Scientist: How does a binder grip greasy beta strands bordered by acidic loops? The site on our target, a cupin domain-containing protein from Hyphomicrobiales, presents both, and we start from a 71-residue minibinder.

Target: MSLVDIDQATAWDPRLDAIAAAPGNHHVLYEDDVIRVLSVTVAPGESEPVHHHRWPSVFVIDRLAKLRDFDGEGNEIALPFPATFDMPLILKLPPQPAHAVRNEDVVAVHGTRIEFKQGFPK

Starting binder: EREREREIDIEDLREVLREIIEFLKSLPAEEVEYNGGPMEVFTFNPEDAKKIRRLLRKLIRLIIRERERER

Colleague: It needs to cover nonpolar side chains while giving polar groups partners. The structures and outcomes here are all computed, and only experiments could confirm them.

Scientist: In the binder's second helix, I52 rests on the target's P88 and I90. Would I52->F likely compromise the hold?

Colleague: Yes, severely, by prediction. No reliable bound pose emerges, perhaps because the ring cannot fit where isoleucine does.

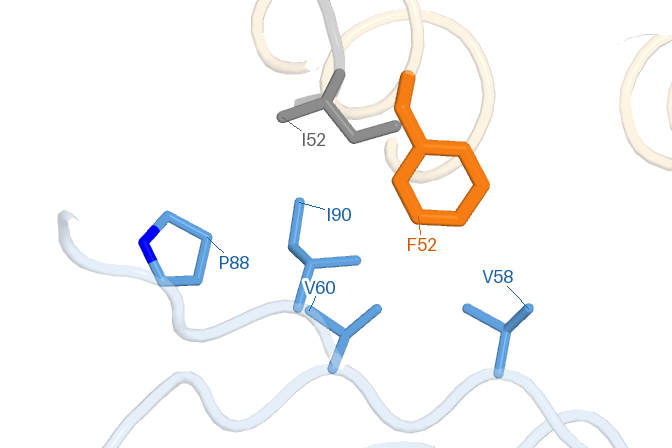
I52->F near target V58, V60, P88 and I90, with the old side chain gray, the new one orange and target residues blue. Only one of the repeated predictions is pictured each time, with dashes for its possible hydrogen bonds; the discussion ignores those that don't recur across predictions.

Scientist: Is R14->N + R67->F predicted to strengthen or weaken binding? R14, in the first helix, salt-bridges to target D32 and touches V34; R67 grazes target L29.

Colleague: Predicted to weaken it greatly, with no trustworthy pose. Losing the charge pair is a plausible cause, but the substitutions can't be separated.

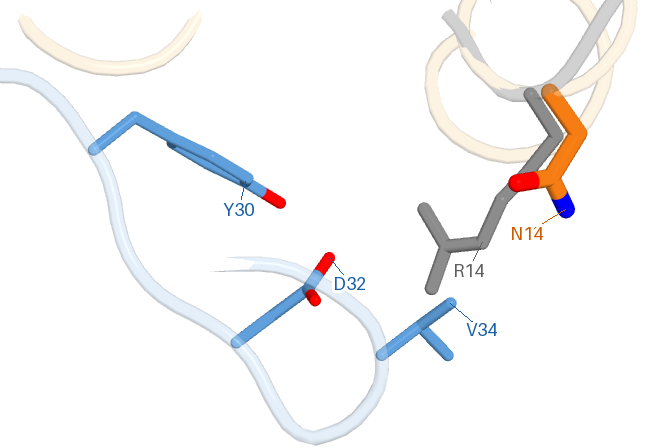
R14->N, laid onto the earlier design's pose, near target Y30, D32 and V34.

Scientist: Suppose someone swaps in P38->V, where the binder's second strand brushes target P94. Is that an upgrade?

Colleague: Yes, a predicted upgrade, and this candidate becomes the incumbent. Valine hardly touches P94 either, but the distant binder R67 gains packing on target L29 and hydrogen bonds to the V28 and L29 backbone. Removing proline may let the strand settle better.

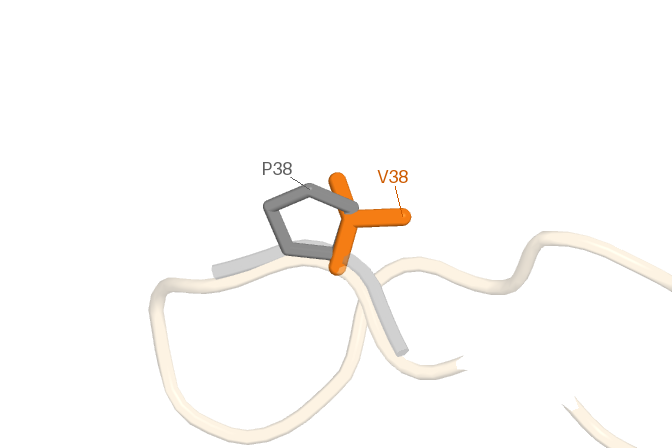
P38->V, with no target residue close enough to draw.

Scientist: Would R14->S + I21->K + N35->S loosen the grip? R14 pairs with target D32, I21 lies against target F116, F120 and P121, and N35, in a loop, touches target I77 and hydrogen-bonds to the P97 backbone.

Colleague: Yes, it is expected to loosen badly. Both serines largely lose contact, and K21 leaves the phenylalanines to hydrogen-bond with the backbone of target P121 and K122. Those bonds probably cannot repay the combined losses.

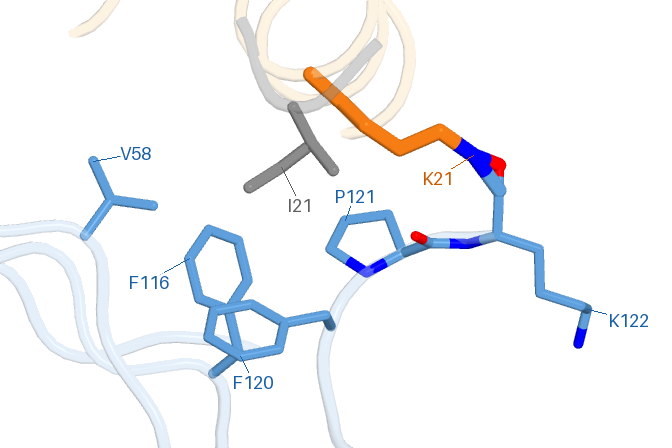
I21->K near target F116, F120, P121 and K122.

Scientist: Does I21->V + E40->Q + A49->R strengthen or weaken it? I21 covers that aromatic patch, E40 binds target K92 through both backbone and salt bridge, and A49 has no steady contact.

Colleague: It is predicted to strengthen binding, so all three carry forward. V21 keeps target F116 and P121, Q40 keeps the backbone bond without the salt bridge, and R49 forms a salt bridge with target D86. Reaching that acidic loop may help, though no substitution is isolated.

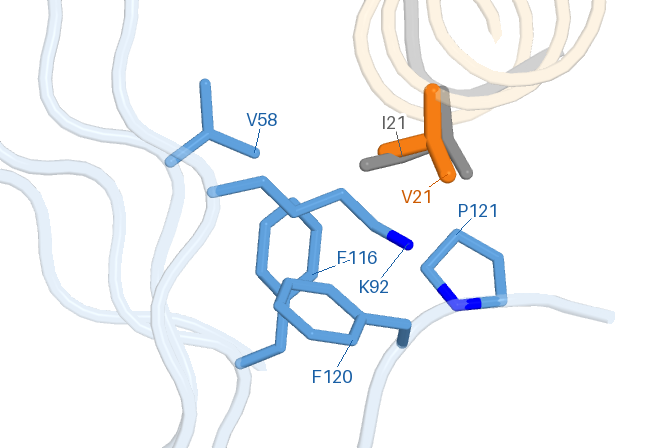
I21->V near target F116, F120 and P121.

Scientist: Loop residue T43 touches target F85, and I63, in the second helix, touches target L29 and V37. Would T43->I + I63->V be an upgrade?

Colleague: No, a modelled downgrade. I43 leaves F85, V63 trades V37 for target Y30, and the binder's R49 loses its salt bridge. The loop may be shifting, but either substitution could be responsible.

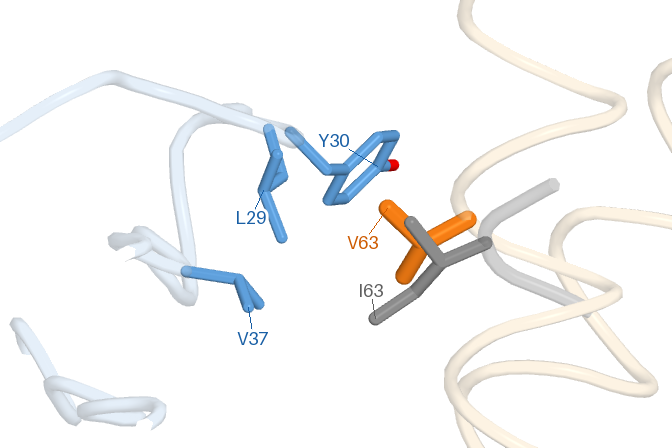
I63->V near target L29, Y30 and V37.

Scientist: E66, late in that helix, leans on target Y30. Would E66->R compromise the hold?

Colleague: Yes, the prediction is weaker. Arginine still meets Y30, but the neighboring binder R67 loses its packing on target L29 and its bond to V28. Another positive charge may unsettle this arginine-rich end.

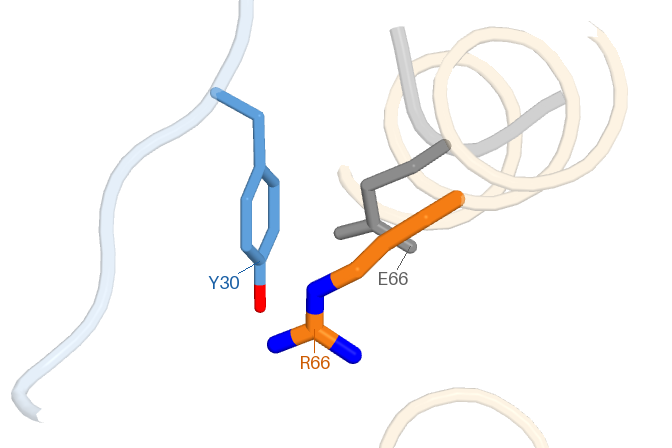
E66->R beside target Y30.

Scientist: Which way does L24->F move binding? That first-helix leucine sits against target V58 and I90.

Colleague: Toward much weaker predicted binding. Phenylalanine touches the same pair, while the binder's F44 loses target P88 and R67 loses its V28 bond. The extra bulk probably displaces the binder.

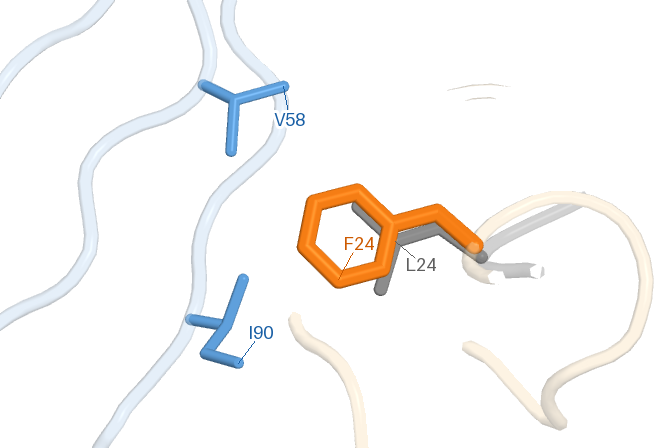
L24->F near target V58 and I90.

Scientist: Suppose we take V38->S, where valine only skims target K92 and P94. An upgrade?

Colleague: No, more of a wash in the prediction, so valine stays. Serine just grazes P94. Since both serve, the earlier gain probably comes from removing proline.

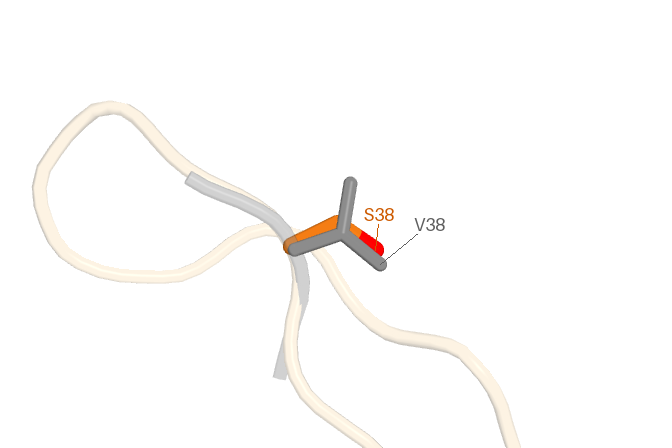
V38->S, with no target residue near enough to show.

Scientist: Would L13->I + R18->G + V21->P compromise the hold? Along the first helix, L13 touches target Y30, R18 target P121, and V21 target F116 and P121.

Colleague: Yes, a large loss is predicted. I13 and P21 keep those partners, while G18 has none. Glycine and proline both tend to destabilize helices, which may matter more than the lost contact.

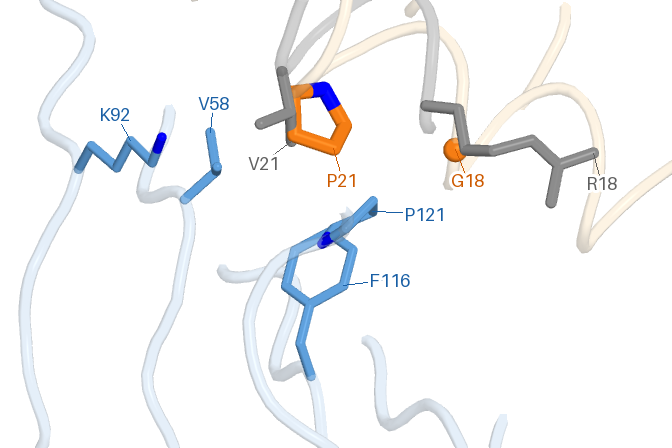
V21->P and R18->G near target F116 and P121.

Scientist: Is L17->A + E66->L predicted to strengthen or weaken binding? L17 meets target I35, I114 and F116, and E66 meets target Y30.

Colleague: Predicted to strengthen it, making a new incumbent. A17 keeps I35 and F116, and L66 stays on Y30. The binder's L13 gains target I35, V21 gains F120, and Q40 adds a hydrogen bond to K92. Alanine may let the helix sit closer, and leucine may suit the tyrosine ring better, but the credit can't be divided.

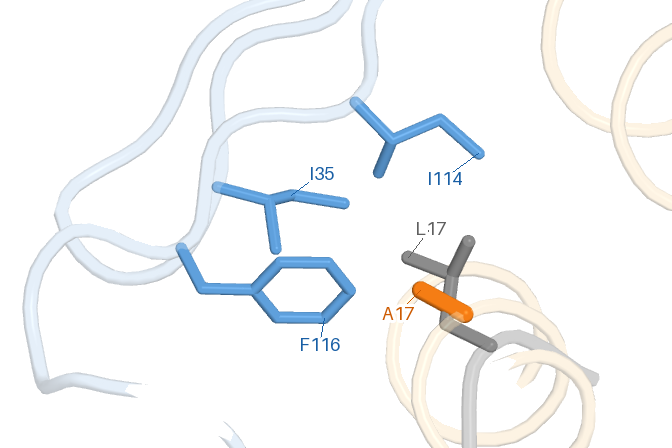
L17->A near target I35, I114 and F116.

Scientist: In this incumbent, I63 touches target L29, Y30 and V37. Is I63->V alone an upgrade?

Colleague: No, predicted binding is about level, and isoleucine stays. Valine loses V37, and the binder's A17 loses target I35, apparently at little cost. That casts suspicion on T43->I in the earlier pair, although the background differs.

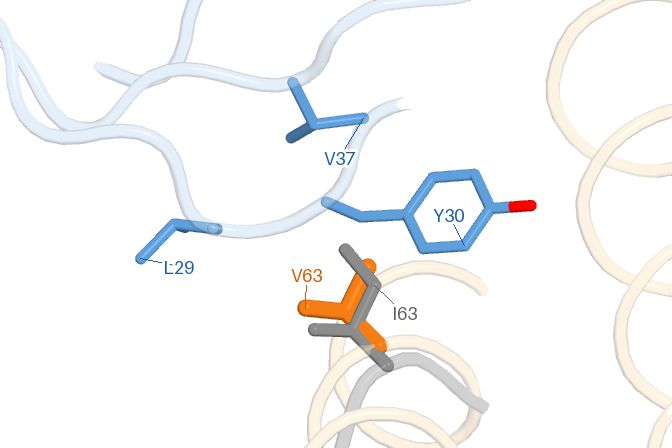
I63->V alone, near target L29, Y30 and V37.

Scientist: L56, midway along the second helix, contacts target V60. Would L56->F hurt the hold?

Colleague: Unlikely; the modelled hold stays about the same, and leucine remains. The ring keeps V60 and also reaches target T112, so there seems to be room here, without much reward for filling it.

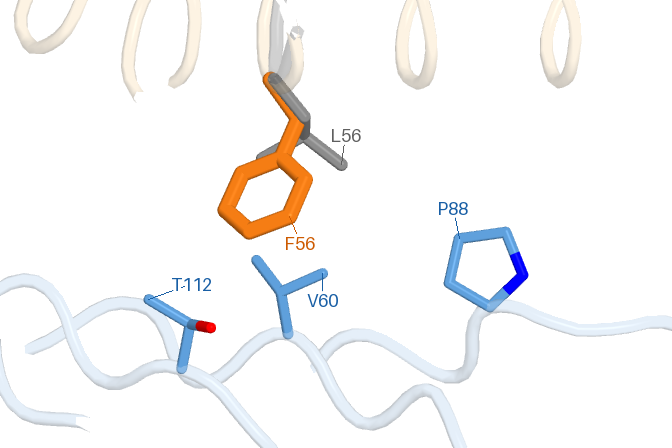
L56->F near target V60, P88 and T112.

Scientist: Does F42->L + F44->M + R61->E strengthen or weaken it? F42 bonds backbone to backbone with target I90 and packs against I90 and K92. F44 covers target P88 and I90, while R61 has no steady partner.

Colleague: Neither; predicted binding barely moves, and the incumbent stands. L42 loses K92 but keeps both interactions with I90, M44 covers the same pair, and E61 stays out of contact. Nonpolar cover apparently suffices here without rings.

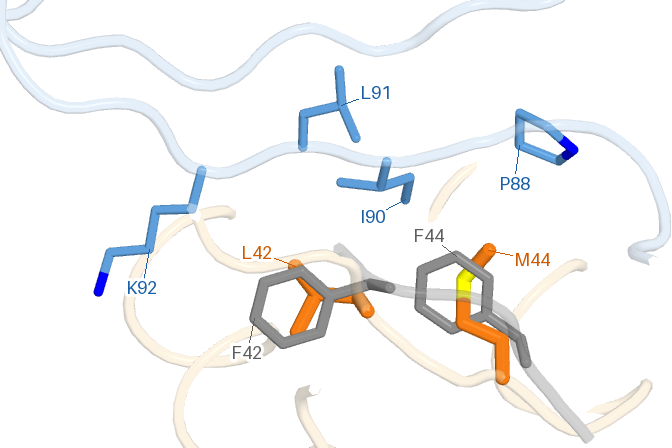
F42->L and F44->M near target P88, I90 and K92.

Scientist: Suppose someone swaps in A17->D + E22->M + I63->Y. A17 touches target I35 and F116, E22 skims target P121 and K122, and I63 meets target L29, Y30 and V37. An upgrade?

Colleague: No, a predicted downgrade. D17 loses I35, M22 only brushes K122, and Y63 loses L29. A carboxylate against F116 is probably costly, though the bulky tyrosine could also contribute.

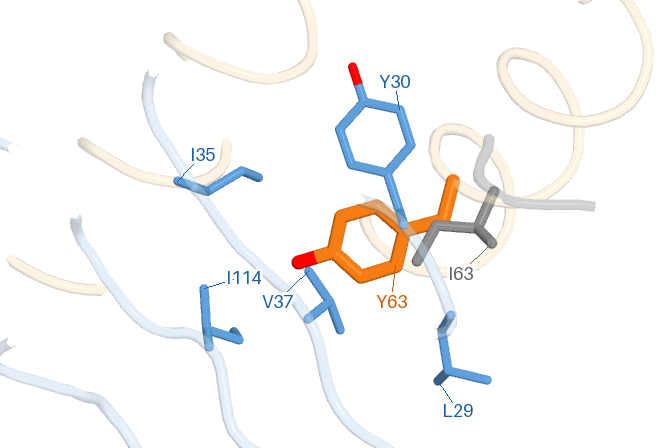
I63->Y near target L29, Y30 and V37.

Scientist: Would L13->W + F42->L + R49->L compromise the hold? L13 lies on target Y30 and I35, F42 on target I90 and K92, and R49 touches target P88 and salt-bridges to D86.

Colleague: Yes, heavily, in the prediction. W13 adds contact with target D32, L42 keeps I90, and L49 keeps only P88. The binder's R53 also loses its bond to the target M87 backbone. Since F42->L is tolerated in another combination, tryptophan's bulk and the lost salt bridge are the likelier causes.

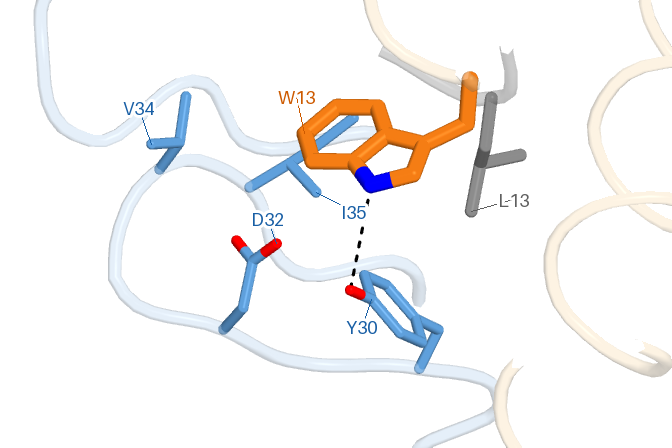
L13->W near target Y30, D32, V34 and I35.

Scientist: Which design comes out best overall?

Colleague: The one carrying L17->A + I21->V + P38->V + E40->Q + A49->R + E66->L. It has a confidently modelled interface and far better predicted binding than the start.

Final binder: EREREREIDIEDLREVAREIVEFLKSLPAEEVEYNGGVMQVFTFNPEDRKKIRRLLRKLIRLIIRLRERER

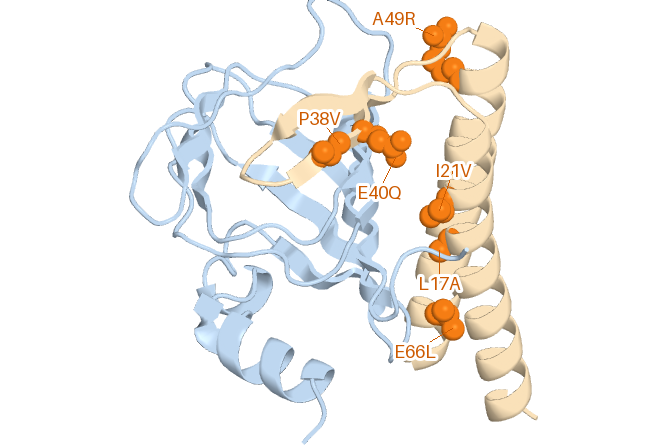
The final complex, with the target pale blue, the binder pale orange and side chains that differ from the start as orange spheres.

Scientist: So what does this target want from a binder?

Colleague: The predictions favor a strand whose positions 40 and 42 pair with the backbone of target K92 and I90, with nonpolar side chains at 42 and 44. Binder Y34 and M39 cover target L93 and its neighbors, though neither is varied here.

On the helices, they favor modest nonpolar residues: L24 and I52 against target I90, A17 and V21 against target F116, and L13, L66 and isoleucine or valine at 63 around target Y30. At the edges, they favor R14 and R49 facing target D32 and D86, although that evidence comes from combined substitutions.

They argue against phenylalanine at 24 or 52, proline at 38 and arginine at 66. Less certainly, they discourage tryptophan at 13, charges at 17 or 21, isoleucine at 43, and glycine or proline within the first helix.